Designing a minibinder against D-aminoacyl-tRNA deacylase

Target, D-aminoacyl-tRNA deacylase: MKAVVTRVRSASVVVDDSVVGSIPDSDVGGLLVLIGVATGDTSATARAMAEKLARLRIFEGSTADGRPTEVSALDVDAPMLVVSQFTLMGDTSHGRRPSWSAAAKPAEAEPIFNACVEELRDRGLSVDTGVFGAYMAVESVNDGPFTVLVDIPSGDRS

Starting binder: MRRRRPVNAAIIEVPAGREPVETRMLLMPSPEALERVLDEHPDAEVNGPLEIEPNPRGGTTITILPVTIEEDR

Co-folded model of the target and the binder:
């Protein structure tokens, strides 16, 4: 399972001219997360991804002494907008036409994607999504410099 | 030269500075939908897998499999 994690001030997902999920503009902002589900991913892979996403130290906070430090979305109760993106699993190494052998089929991917979202919610985070399998327009106000790629290998001995 | 239209668009990050960047992404619904576009458009250009690169203007650029086609004229 792969995720691209971007710190944002705001974000929205539009399907059929309607906003279906958002991160409202705020001082804290939130995380826009694109997720690609791999073949062989399981609910355990999804829970491992959710734990990593929740604990990434990419928000600004302070120590007890008032010194600057990095804190997680859990620490600051930052909302997330989590969007399925199968193209993260695309392979173009063998020509101009992508190979999708690493991408889970939509029917296999959807329950695993949902398991990741539910684990984030179970940890107490506010999580919005797009519509799985829809044509989506994602708008965001990206807040640098933090972007992170997370890769959780499926079915291995990690 | 023919104009190119995105059918799947990349994410662009904000530069290392504190200037926020507005970004709009277009996300294809499924592998099957994208394969239909590629079948119907032999002119389709598919650029790169997931790439994370330093932006020449500062900051970082993330590219997720941009796909463009020639506009019909």
């Amino acid at each position: 399972m792969k995720a691209v994690v971007t710190r944002v001030r705001s974000a929205s997902v539009v399907v059929d001219d309607s906003v279906v999920g958002s991160i409202p503009d705020s001082d804290v902002g939130g995380l826009l997360v694109l997720i690609g589900v791999a073949t062989g991913d399981t609910s355990a892979t999804a829970r491992a991804m959710a734990e990593k996403l929740a604990r990434l130290r990419i928000f600004e906070g302070s120590t007890a002494d008032g010194r600057p430090t990095e804190v997680s979305a859990l620490d600051v109760d930052a909302p997330m907008l989590v969007v399925s993106q199968f193209t993260l699993m695309g392979d173009t190494s063998h020509g101009r036409r992508p190979s999708w052998s690493a991408a889970a089929k939509p029917a296999e991917a959807e329950p695993i994607f949902n398991a990741c979202v539910e684990e984030l919610r179970d940890r107490g985070l506010s999580v919005d999504t797009g519509v799985f399998g829809a044509y989506m327009a994602v708008e965001s106000v990206n807040d640098g410099p933090f972007t992170v790629l997370v890769d959780i290998p499926s079915g291995d001995r990690s | 030269m023919r104009r190119r239209r995105p059918v799947n668009a990349a994410i662009i990050e904000v530069p290392a500075g504190r200037e926020p960047v507005e970004t709009r992404m277009l996300l294809m619904p499924s592998p099957e939908a994208l394969e239909r576009v590629l079948d119907e458009h032999p002119d389709a250009e598919v650029n790169g897998p997931l790439e994370i690169e330093p932006n020449p203007r500062g900051g970082t650029t993330i590219t997720i499999l941009p796909v463009t086609i020639e506009e019909d004229r």

All structures and binding effects described here are computed, and none is measured.

1. Problem: With the starting binder as the reference, what does N8→H + A9→R + P20→L + E22→P do? Solution: Predicted binding is stronger, and this candidate becomes the reference. Binder H8 hydrogen-bonds to target T87, which N8 only grazed. On the binder's second strand, L20 keeps target V141 and trades R9 for D143, while E19 gains a backbone hydrogen bond to target G144. Binder positions 9 and 22 still make little or no contact. No single substitution can take the credit.

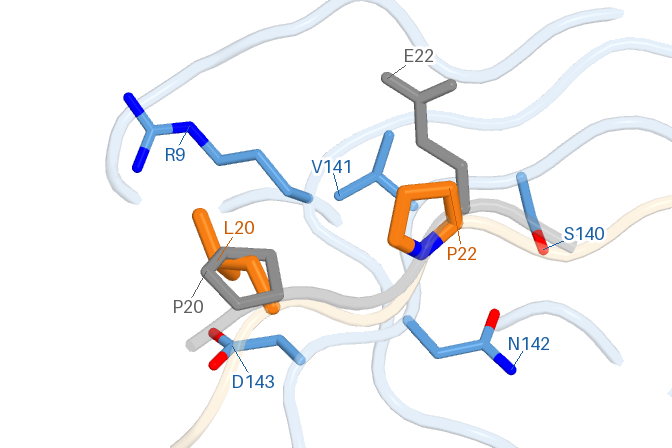
P20→L and E22→P near target R9 and S140 to D143, with old side chains gray, new ones orange and target residues blue. These views use one predicted model apiece and draw its polar contacts as dashes; only those that persist from model to model count as bonds in the text.

2. Problem: How does H8→Y + R18→Y + M25→R + P29→N fare? Solution: Computed binding drops sharply, and no reliable complex emerges. In the reference, binder R18 forms salt bridges with target E60 and D143, and M25 rests on target L34 and V138. Removing a paired charge and bringing another to a hydrophobic patch are both plausible costs.

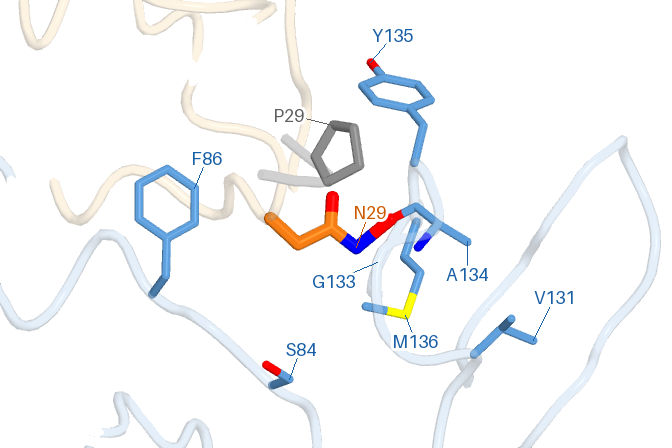
P29→N near target F86 and G133 to M136.

3. Problem: What follows from M28→F, in the loop after the binder's second strand? Solution: Predicted binding is much weaker. Both side chains lie against target F86 and Y135, so the contacts do not explain the loss. Flexible methionine may fit beside these aromatics better than a rigid ring.

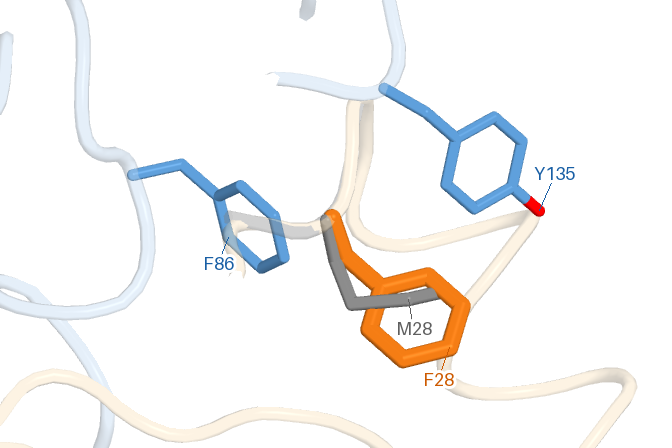
M28→F with target F86 and Y135.

4. Problem: What is the effect of V21→F + P31→I + E35→L + L38→F? Solution: Computed binding falls steeply, leaving the binder's placement uncertain. The reference's helix sets P31 against target F86 and W100, and E35 and L38 against target R97. Leucine cannot reproduce E35's salt bridge, and added bulk may crowd the helix or the strand at V21, whose backbone bonds to target N142.

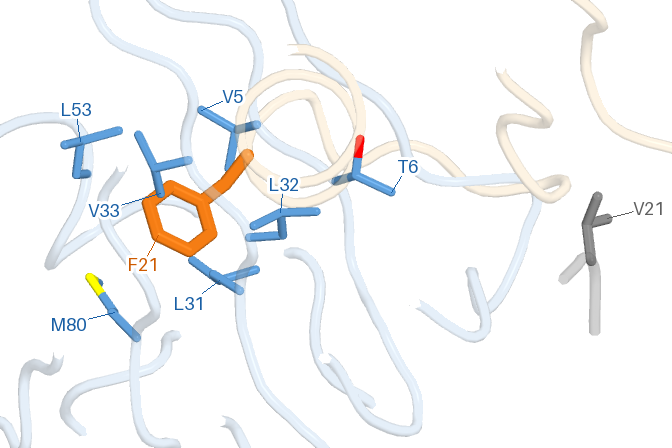
V21→F overlaid on the reference pose, near target V5, T6, L31, L32 and V33.

5. Problem: Where does P15→M + A16→K + V21→A + P49→A lead? Solution: To far weaker predicted binding, without a dependable bound structure. Binder P15 normally sits on target G144 and P145, and binder P49 on target T92. Replacing these prolines may loosen the loops that hold those contacts. The reference stands.

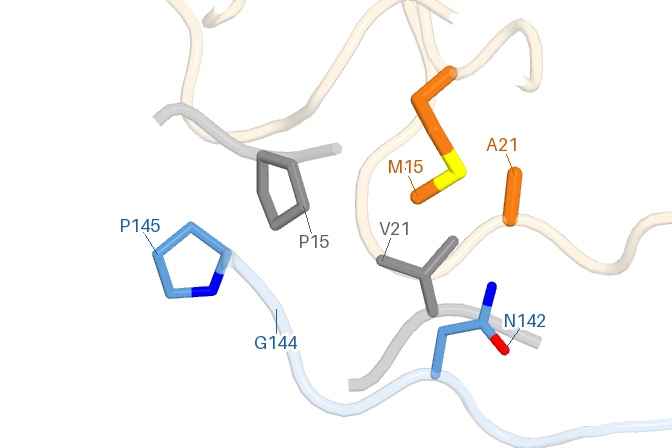
P15→M and V21→A overlaid on the reference pose, with target N142, G144 and P145.

6. Problem: What does L20→M do on the binder's second strand? Solution: Computed binding is essentially unchanged, and the reference keeps leucine. Methionine covers the same target residues, V141 and D143, suggesting that either medium-sized nonpolar side chain serves.

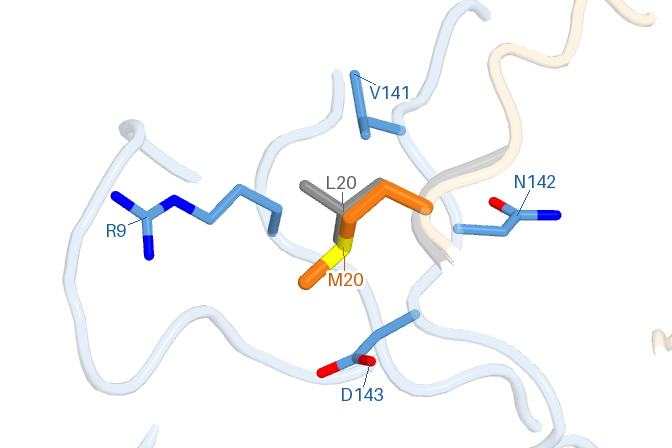
L20→M near target R9, V141, N142 and D143.

7. Problem: How does the binder respond to P22→V + R24→H + L26→F + E35→F? Solution: Predicted binding weakens greatly, and the model settles on no convincing arrangement. The substitutions remove the charges that pair binder R24 with target E139 and binder E35 with target R97. They also enlarge the side chain lying on target A137. Any of these may contribute.

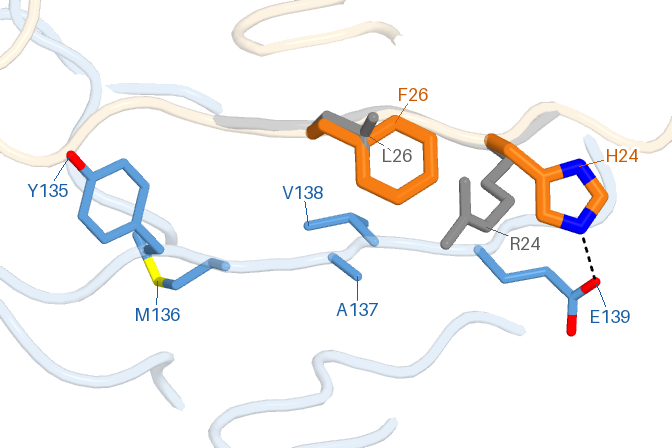
R24→H and L26→F along target Y135 to E139.

8. Problem: What happens with P29→A, in the loop before the binder's helix? Solution: Computed binding goes down. Proline spans target G133, A134 and Y135, whereas alanine misses G133. New packing of binder I12 on target V4 does not compensate. The proline ring probably supplies both contact surface and a fixed backbone shape.

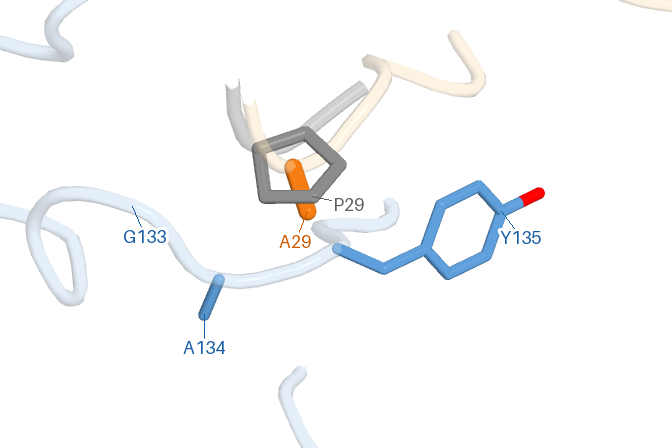
P29→A beside target G133, A134 and Y135.

9. Problem: What comes of E53→R, on the binder's fourth strand? Solution: Computed binding goes up, making this candidate the reference. Neither residue touches the target consistently, so direct contacts offer no explanation. The charge reversal might act through longer-range electrostatics or the binder's own fold.

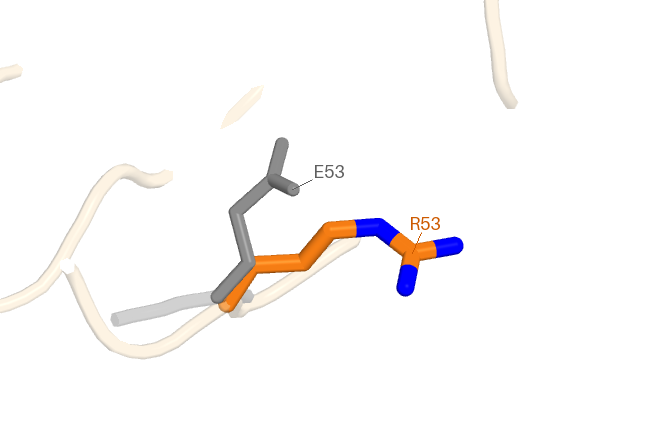
E53→R, with no target residue close enough to draw.

10. Problem: How does A16→G + R24→F + L38→Q + L65→F compare? Solution: Predicted binding is far weaker, with no trustworthy docking. Binder R24 can no longer offer a charge to target E139, and the leucine against target R97 turns polar. Binder L65 fits among target T87, P98 and W100, where phenylalanine may be too large.

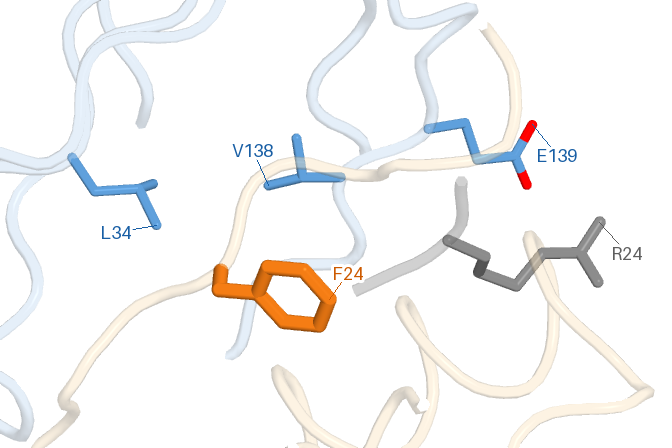
R24→F overlaid on the reference pose, near target L34, V138 and E139.

11. Problem: What does R18→A + E32→R + E35→M + V46→K bring? Solution: A large fall in computed binding, and an unresolved binding mode. Alanine cannot replace binder R18's salt bridges to target E60 and D143, nor methionine E35's to target R97. Lysine at binder position 46 may also be repelled by nearby target R96.

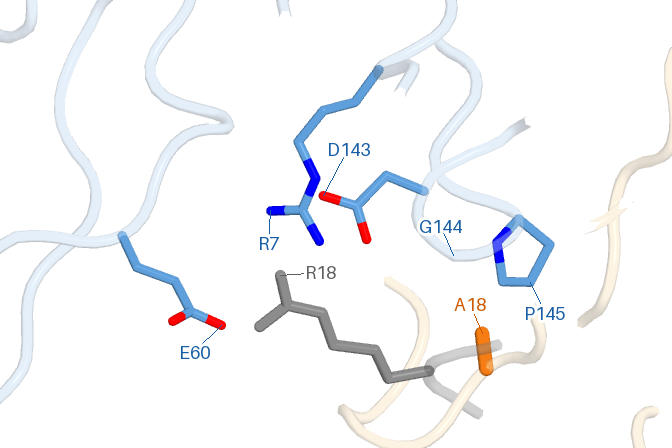
R18→A near target R7, E60, D143, G144 and P145.

12. Problem: What is the result of I12→E, on the binder's first strand? Solution: Predicted binding is much weaker. Isoleucine only brushes target V4, T6, N142 and T147, while glutamate hydrogen-bonds to T6, N142 and T147. Those bonds probably fail to repay the cost of taking a charge out of water with no opposite charge to meet it.

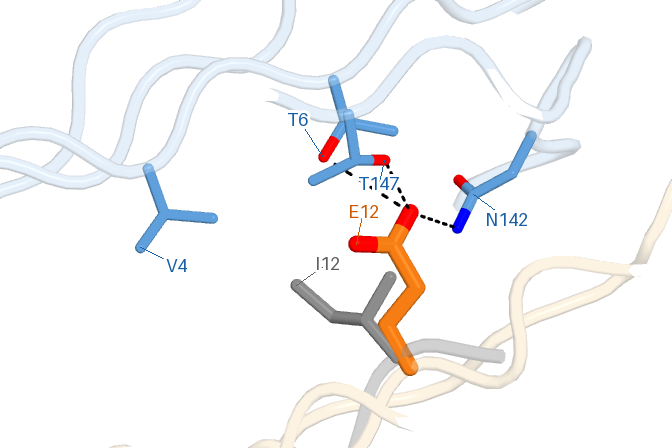
I12→E among target V4, T6, N142 and T147.

13. Problem: How does V7→I + E19→D + L38→F + P42→E perform? Solution: Computed binding goes down a long way. Binder F38 extends its packing from target R97 to R96 and P98, and D19 keeps the backbone bond to target G144. However, binder position 7 loses its backbone bond to target Y135, and P15 leaves target P145. Broader contact at the helix may come at the expense of fit elsewhere.

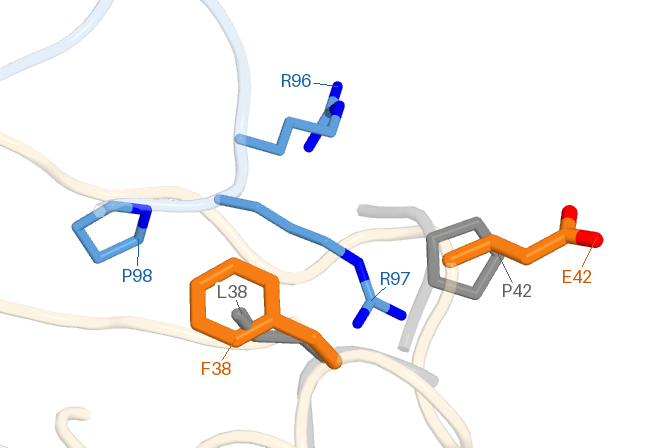
L38→F and P42→E near target R96, R97 and P98.

14. Problem: What follows from R18→D + T23→A + L26→E + P29→S? Solution: Predicted binding suffers heavily. Binder D18 gives up the salt bridges and puts a negative charge near target E60, which should repel it. A23 keeps its backbone bond to target S140 but lacks threonine's bond to N142. Binder E26 trades packing on target A137 for a hydrogen bond to Y135, which S29 no longer reaches.

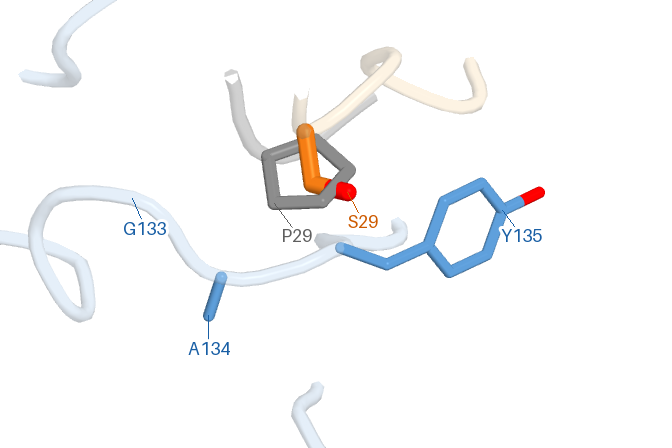
P29→S beside target G133, A134 and Y135.

15. Problem: What about E19→D + P29→V + A44→E + V46→W? Solution: Computed binding is far below the reference. Binder W46 lies on target P98, but V29 retains only target A134. Nearby, binder M28 loses target F86 and binder P31 loses target W100. This fits a role for P29 in positioning the loop and helix, though the other substitutions may share responsibility.

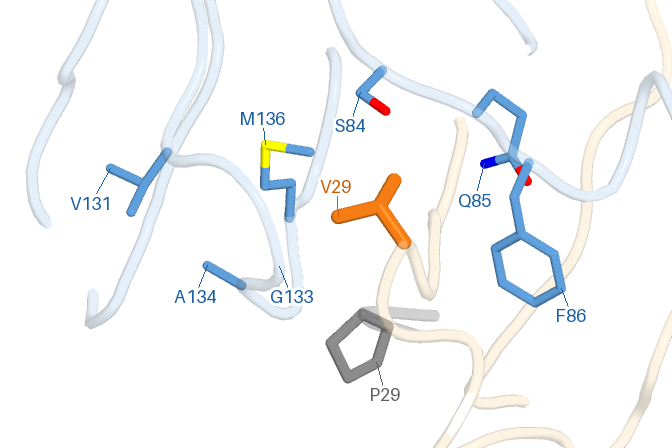
P29→V near target F86, G133, A134 and M136.

16. Problem: What does L26→D + M28→L + E35→I + L38→A do? Solution: Predicted binding weakens severely, and the complex is poorly defined. A charge replaces the leucine on target A137, and the methionine beside target Y135 gives way to a branched side chain. The binder's helix loses both an acid and nonpolar bulk facing target R97. Their separate costs are unknown.

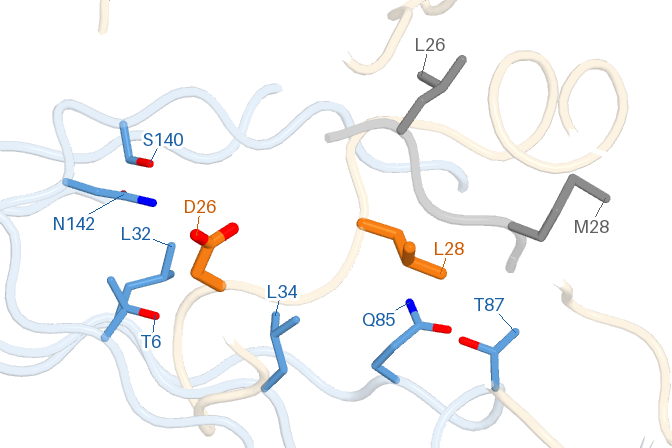
M28→L and L26→D overlaid on the reference pose, near target L34, Q85, T87 and S140.

17. Problem: How does H8→N + V14→T + L20→P + L27→P turn out? Solution: Computed binding plunges, with no well-supported pose. Binder positions 8 and 20 revert to their starting residues, and the valine on target P145 and T147 turns polar. Binder L27 pairs its backbone with target M136. Proline lacks an amide hydrogen and suits paired strands poorly, making it a likely contributor.

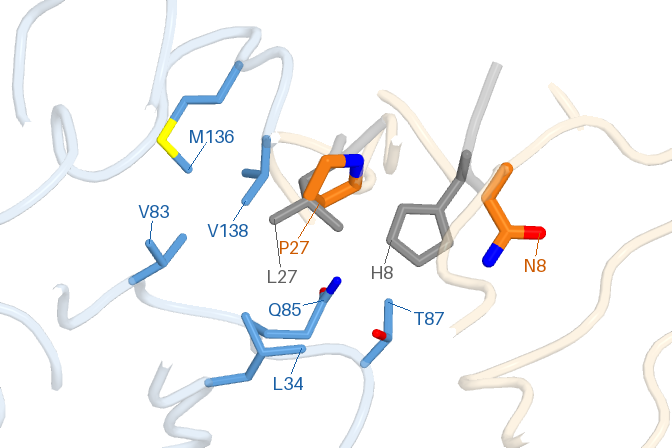
L27→P and H8→N near target Q85, T87, M136 and V138.

18. Problem: What is the effect of M1→G + A16→P + H41→N + P66→S? Solution: Predicted binding is much stronger, and this candidate becomes the reference. None of the new residues holds a steady target contact. Elsewhere, binder L27 regains packing on target M136, L38 reaches target W100 and P49 reaches target G90. Binder H8 loses its hydrogen bond to target T87, V14 leaves target T147, and M25 stops packing on target V138. The binder may settle into a better overall fit, but the cause is not isolated.

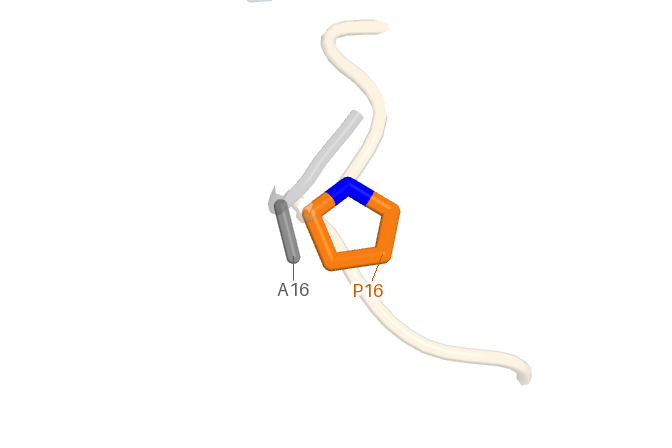
A16→P, with no target residue close enough to draw.

Candidate 18 is the best overall, carrying the substitutions of candidates 1 and 9 along with its own. Its interface is modelled with confidence, and its predicted binding is far stronger than the starting binder's.

Final binder: GRRRRPVHRAIIEVPPGRELVPTRMLLMPSPEALERVLDENPDAEVNGPLEIRPNPRGGTTITILSVTIEEDR

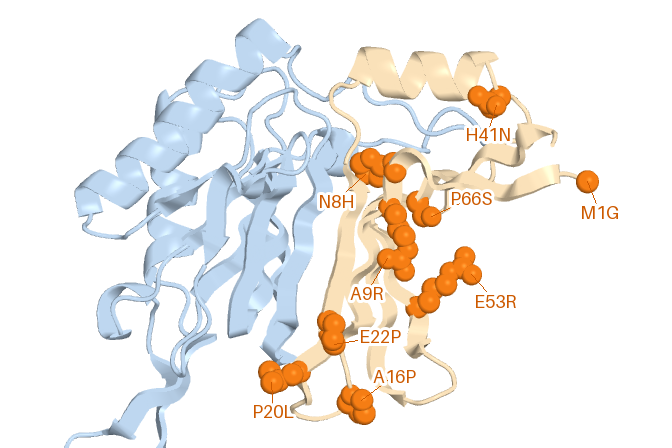
The whole final complex, with the target pale blue, the binder pale orange and side chains that differ from the start as orange spheres.

The predictions favor a binder strand that pairs with the target's exposed strand edge. Binder E19, V21, T23, M25 and L27 make backbone hydrogen bonds to target G144, N142, S140, V138 and M136, respectively. Along this strand, the favored side chains are leucine or methionine at 20, threonine at 23 to reach target N142, and nonpolar residues at 25 and 27.

Beyond the strand, the predictions favor binder M28 against target Y135 and P29 across target G133 to Y135. Nonpolar binder P31, L34, L38, L50, I64 and L65 cover the surface formed by target F86, T87, L88 and W100. Complementary charges complete the interface: binder R18 with target E60 and D143, R24 with target E139, and D39 with target R97. Support for most of these comes from contacts and grouped substitutions.

The clearest things to avoid, each tested alone, are glutamate at binder position 12, phenylalanine at 28 and alanine at 29. Grouped substitutions also argue against removing salt bridges or putting proline at 27. Finally, the predictions favor some changes with no steady target contact, such as E53→R, while extra hydrogen bonds alone do not ensure stronger computed binding.